The FlgO domain-containing protein, a bacterial target, poses a problem of mixed chemistry. Its site combines arginines, acidic side chains, exposed backbone and nonpolar patches, and a binder has to make up for the water it displaces from each. Here the binder is an 85-residue minibinder with two helices.

Target: MPAWALAAVLLLTAACASPPRESGSAESAPARARDFRSTDLRQPALFVRVVLATPGAFSDRDRSTLPAAYQGALLEGLNARAVLPRDAQLVTEGKLDARVALARAREVGADHAVLVDVQVERGEPIFCREGRRPFRTAAETWAPALQVLRVSDGSTQLALSGGALAMTDLEPDCDDPRASQRRSREETLTESVNRLLRRLLGS

Starting binder: MSDEEEREELLEEYEKFHETNMKQFRHMIEYLQDLREEKEELEENGDDDDEIEEIDREMEKVRRLRARNLRKYLRVTRDMLRELA

Structure prediction before any mutation:
Amino acid sequence: MPAWALAAVLLLTAACASPPRESGSAESAPARARDFRSTDLRQPALFVRVVLATPGAFSDRDRSTLPAAYQGALLEGLNARAVLPRDAQLVTEGKLDARVALARAREVGADHAVLVDVQVERGEPIFCREGRRPFRTAAETWAPALQVLRVSDGSTQLALSGGALAMTDLEPDCDDPRASQRRSREETLTESVNRLLRRLLGS
Amino acid sequence: MSDEEEREELLEEYEKFHETNMKQFRHMIEYLQDLREEKEELEENGDDDDEIEEIDREMEKVRRLRARNLRKYLRVTRDMLRELA
């Protein structure tokens, strides 16, 4: 790890004054439970939320179709890997709630509750200086956050943040910004699902 | 995929993300320097306030973009490094 990356980590920890710890909370709870294996996930209850977060960037048709498209791609990918959900819910109002998801997962006899909370943004521009003129463009980012809960005891088996799983439709190199090609929205959505599934199932 | 292979992939993803953002920040800094030099030249020649004001607006726009992108960069960096820990 380069020295400046270590400095950035240190600055982040130093800039956040340590608040009092919540009673009973483990400070360093791992992102993945030590005994959790992808093969343990056989018949999950799946809960998906997709938020098109940037005002004015998404049409009414986008809002009515993209969440179902993401869930559909995810269900297809799970099925291709022999993971067959006992239940699949697309949450269109409110937030994903772990307690509600666990209760439903128990009700349907699932082994795990899998919560996928996707933030979709059209971000501020990629900026490269091209001679004396700026090159600016926006990128669309699909950032799923993943949480896997074991139904038997309610424990978190896997927790991955949206930053770690983010997929963007354009990543130009400022050394040659016009050589980069924008992926279609469909390609970006599919790659976001594929990245999530690789982290969830190892394939 | 082993835990070690998974960590290596995440580290590679972080390094690419970091490199891309550092190039963008360098380009923003260089552009701001170019704008400052242009503004100073216009001020020395006593040129039109409208053009100087346009440069000031562009500099402000770039500074705001840099600040926003830096906040996003730090947030994503924190998230990815936490997962590597």

All structures and binding outcomes here are computed, not measured. Each step makes one mutation in the running best, which at first is the starting binder.

Step 1, E58A, shortens a helix 2 glutamate that forms a salt bridge with the target's R136. Think of E58A as a predicted downgrade to binding. The mutant cannot be placed reliably on the target, but losing the charge pair is a plausible cause.

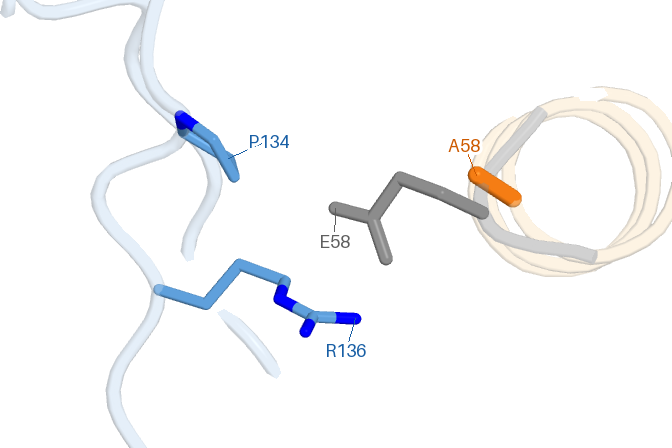
E58A beside target P134 and R136, with the old side chain gray, the new one orange and target residues blue. Throughout, dashed lines are the polar contacts of just the one model drawn; the text goes by what most predictions agree on, which may be fewer bonds.

Step 2, K23R, replaces a helix 1 lysine that pairs with target D173 and D175. There is reason to expect that K23R makes binding weaker. No dependable model of the complex emerges. Since the charge is conserved, arginine's broader tip may simply fit these aspartates less well.

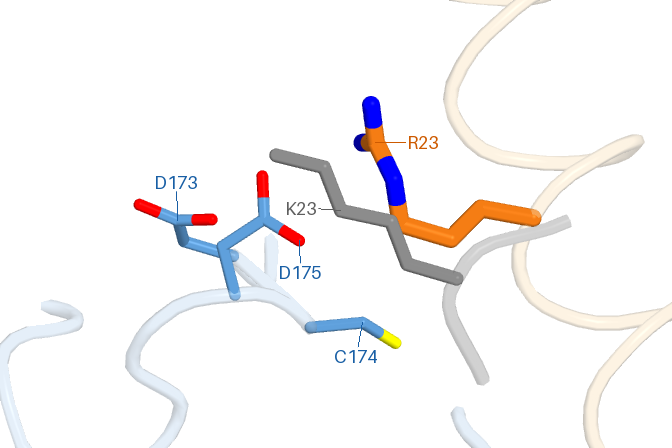
K23R with target D173, C174 and D175.

Step 3, M28Q, changes a helix 1 methionine resting against target F127. In terms of binding, it presumably makes the binder inferior to the running best. The bound arrangement is uncertain, though a polar amide is probably a poorer partner for that aromatic ring.

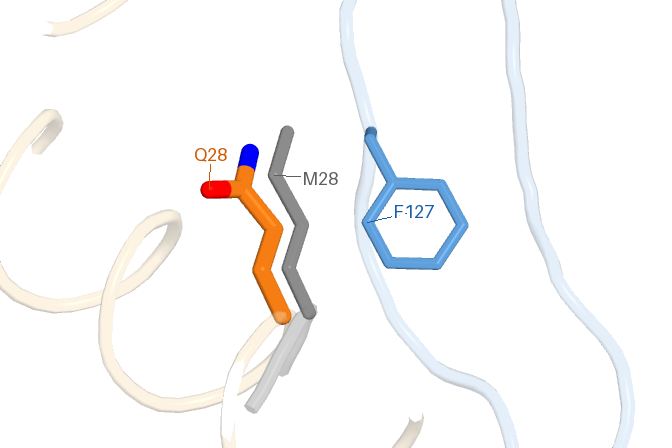
M28Q next to target F127.

Step 4, Q24M, alters a helix 1 glutamine that lies against target C174. When introduced into this binder, it has little effect on predicted binding. Methionine meets target F127 instead, while binder E30 stops packing against target R129, so gains and losses may cancel. The starting binder remains the running best.

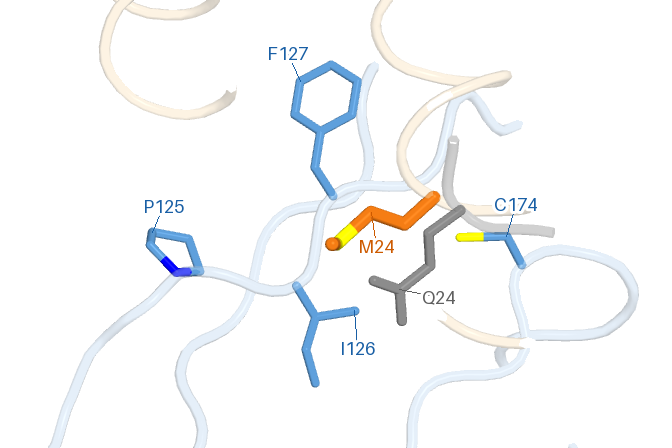
Q24M among target P125, I126, F127 and C174.

Step 5, L10I, swaps a helix 1 leucine that only grazes target R199. Think of this one as an upgrade to modelled binding. Isoleucine settles against R199, and binder K72 gains a salt bridge with target E124. Branching nearer the backbone may put carbon where the arginine can lean on it. L10I is carried forward.

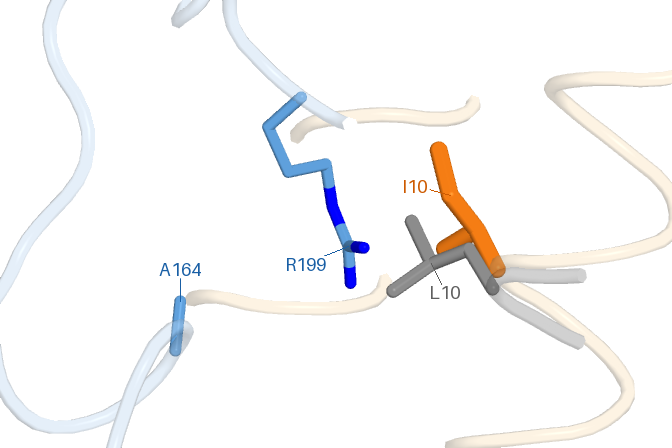
L10I near target A164 and R199.

Step 6, M80Y, replaces a helix 2 methionine in contact with target A164. The expectation is that M80Y makes binding stronger. Tyrosine keeps that contact and adds a hydrogen bond to the A164 backbone, which seems to outweigh a hydrogen bond lost between binder D79 and target S161. M80Y joins the running best.

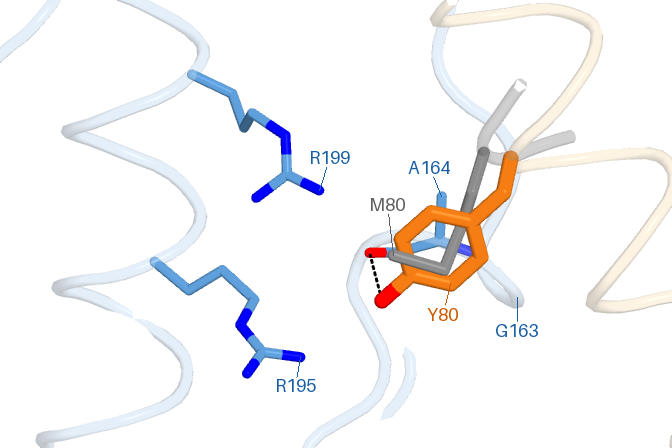
M80Y with target G163, A164, R195 and R199.

Step 7, E6L, changes a helix 1 glutamate that paired with target R199 in the starting binder but now only brushes R198 and R199. For binding, E6L presumably makes the binder superior to the running best. Leucine touches those arginines just as lightly, so local contacts do not explain the gain. The effect may be indirect: binder M1 now meets target G202, and binder E37 pairs with target R132. E6L is kept.

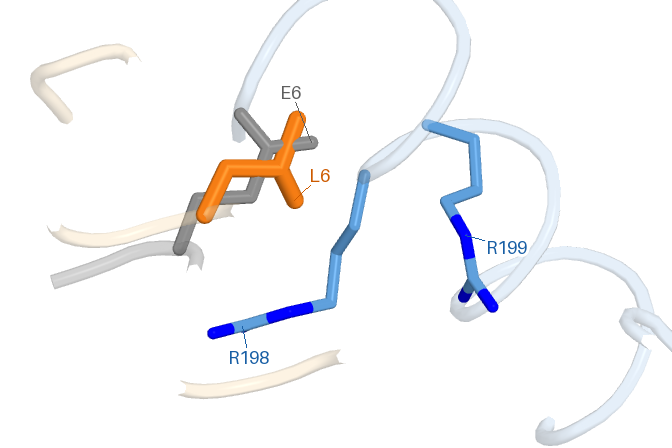
E6L beside target R198 and R199.

Step 8, L74I, reshapes a helix 2 leucine that sits against target L11. In this binder, it leaves computed binding about the same. Isoleucine contacts target L12 instead, apparently an even nonpolar trade, and L74 stays.

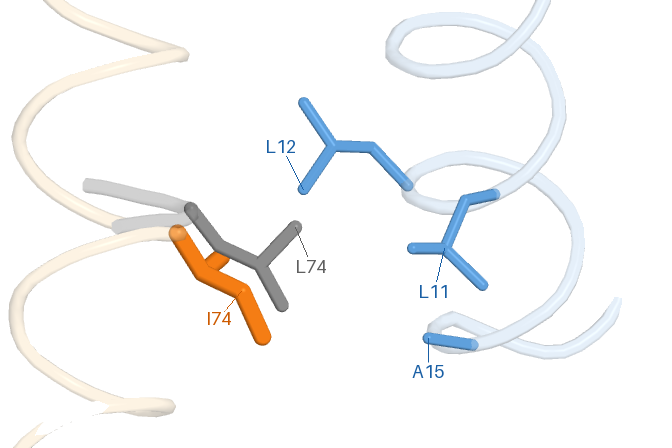
L74I near target L11, L12 and A15.

Step 9, E30L, removes a helix 1 glutamate that both lies along target R129 and forms a salt bridge with it. Think of E30L as neutral for predicted binding. Leucine keeps the packing without the charge, perhaps tolerated because binder D34 also pairs with R129. The running best retains E30.

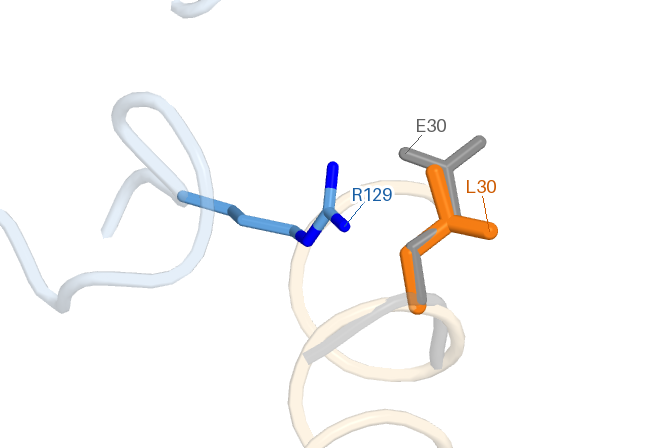
E30L next to target R129.

Step 10, E13R, reverses the charge of a helix 1 glutamate that rests on target R195 and bridges to both R195 and R199. There is reason to expect weaker binding. Arginine hydrogen-bonds to the backbone of target A164 and still touches R195, but like charges now sit close together. Binder M1, E37 and R82 also lose contacts. Trading two salt bridges for repulsion is the likely cost, and E13 stays.

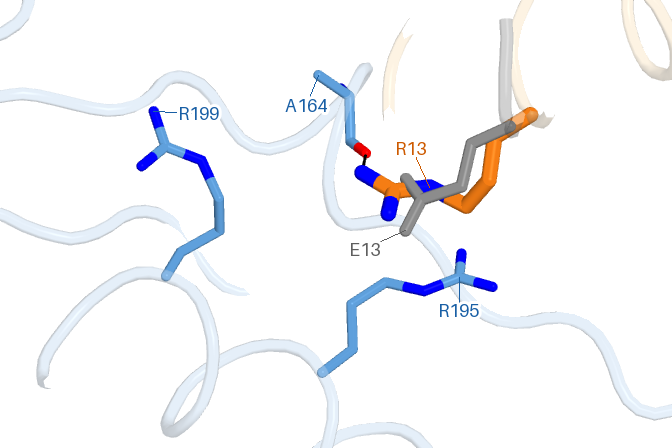
E13R with target A164, R195 and R199.

Step 11, Y31Q, replaces a helix 1 tyrosine nestled against target F127, R129 and P134. Its binding is presumably on par with the running best. Glutamine still meets F127 and hydrogen-bonds to R129, which may offset the lost P134 contact and the broken pairing of binder E37 with target R132. The mutation is not adopted.

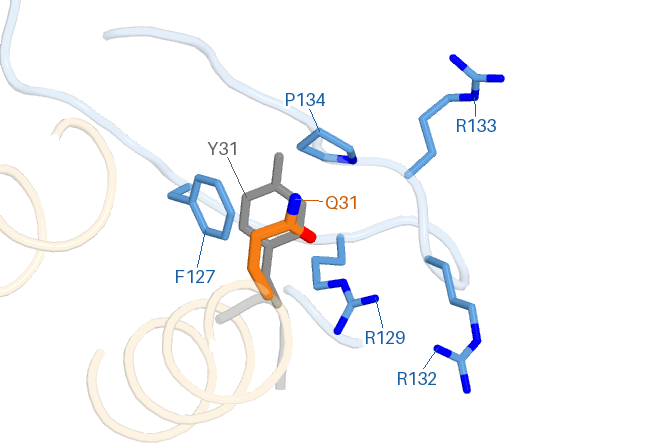
Y31Q among target F127, R129, R132, R133 and P134.

Step 12, L81M, changes a helix 2 leucine that now only skims target V9 and L12. Introduced here, it makes no clear difference to modelled binding. Methionine reaches the target's own M1, probably too peripheral a contact to matter, and L81 remains.

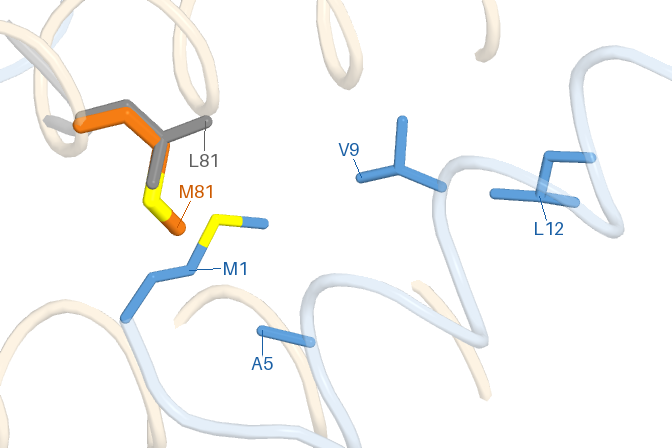
L81M near target M1, A5, V9 and L12.

Step 13, F17Y, adds a hydroxyl to a helix 1 phenylalanine that scarcely reaches target E171. Think of it as a neutral mutation for expected binding. Tyrosine makes no lasting contact with the target, suggesting that this position contributes little directly. F17 is retained.

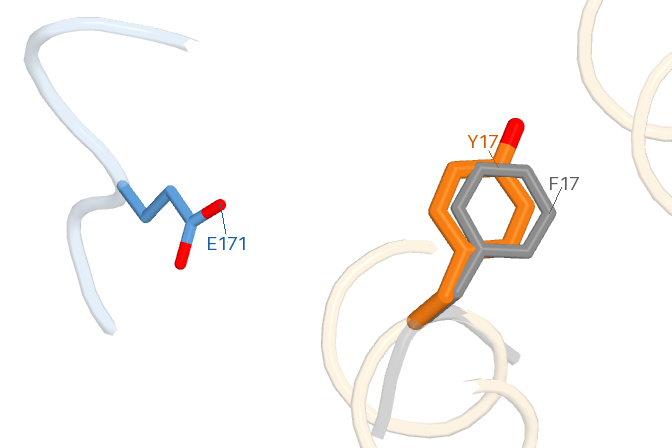
F17Y beside target E171.

Step 14, D79P, replaces a helix 2 aspartate that hydrogen-bonds to the backbone of target G163. Binding is expected to become weaker. Proline touches target S161, but the hydrogen bond is gone, as is the salt bridge from binder E37 to target R132. Lacking an amide hydrogen, proline may also distort the helix. D79 stays.

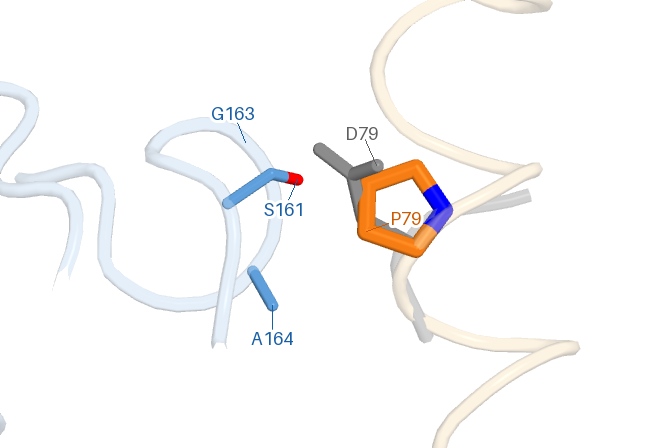
D79P with target S161, G163 and A164.

Step 15, L74W, puts a large ring in place of the helix 2 leucine that contacts target L11. In binding terms, it presumably leaves the binder level with the running best. Tryptophan keeps L11 and also reaches target P20, but is not adopted. With leucine, isoleucine and tryptophan faring alike, this position seems indifferent to nonpolar size and shape.

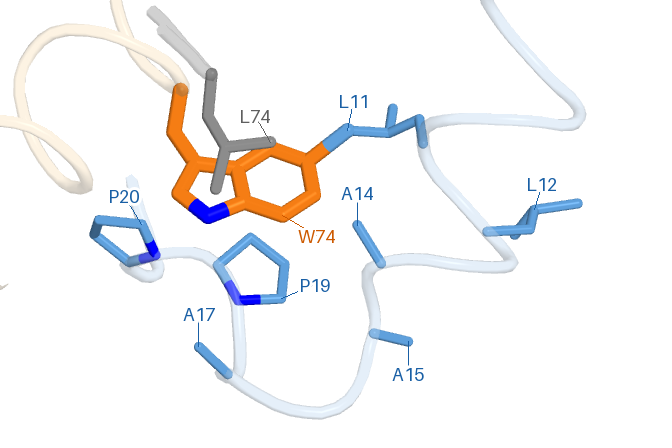
L74W near target L11, L12, A15, P19 and P20.

The best design overall carries E6L/L10I/M80Y. It is predicted to bind far better than the starting binder, and its interface is modelled with confidence.

Final binder: MSDEELREEILEEYEKFHETNMKQFRHMIEYLQDLREEKEELEENGDDDDEIEEIDREMEKVRRLRARNLRKYLRVTRDYLRELA

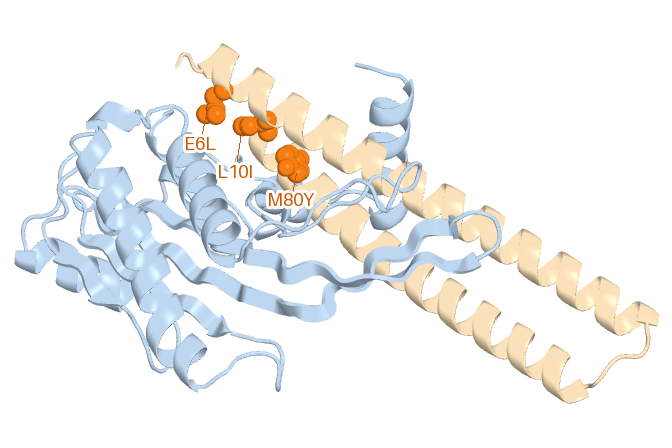
The final complex, with the target pale blue, the binder pale orange and the E6L/L10I/M80Y side chains as orange spheres.

Against this target, the predictions favor matched charges at particular binder positions: E13 facing target R195 and R199, E58 facing R136, and lysine rather than arginine at 23, facing D173 and D175. They favor nonpolar M28 against target F127, branched I10 against R199, and leucine over glutamate at binder position 6. Along the target's G163 and A164, they favor side chains that hydrogen-bond to the backbone, as binder D79 and Y80 do.

Binder positions 17, 24, 30, 31, 74 and 81 tolerate the mutations tried without predicted gain. The changes to avoid, by these predictions, are a positive charge at 13, loss of the acid at 58, a polar amide at 28 and proline within the helix at 79.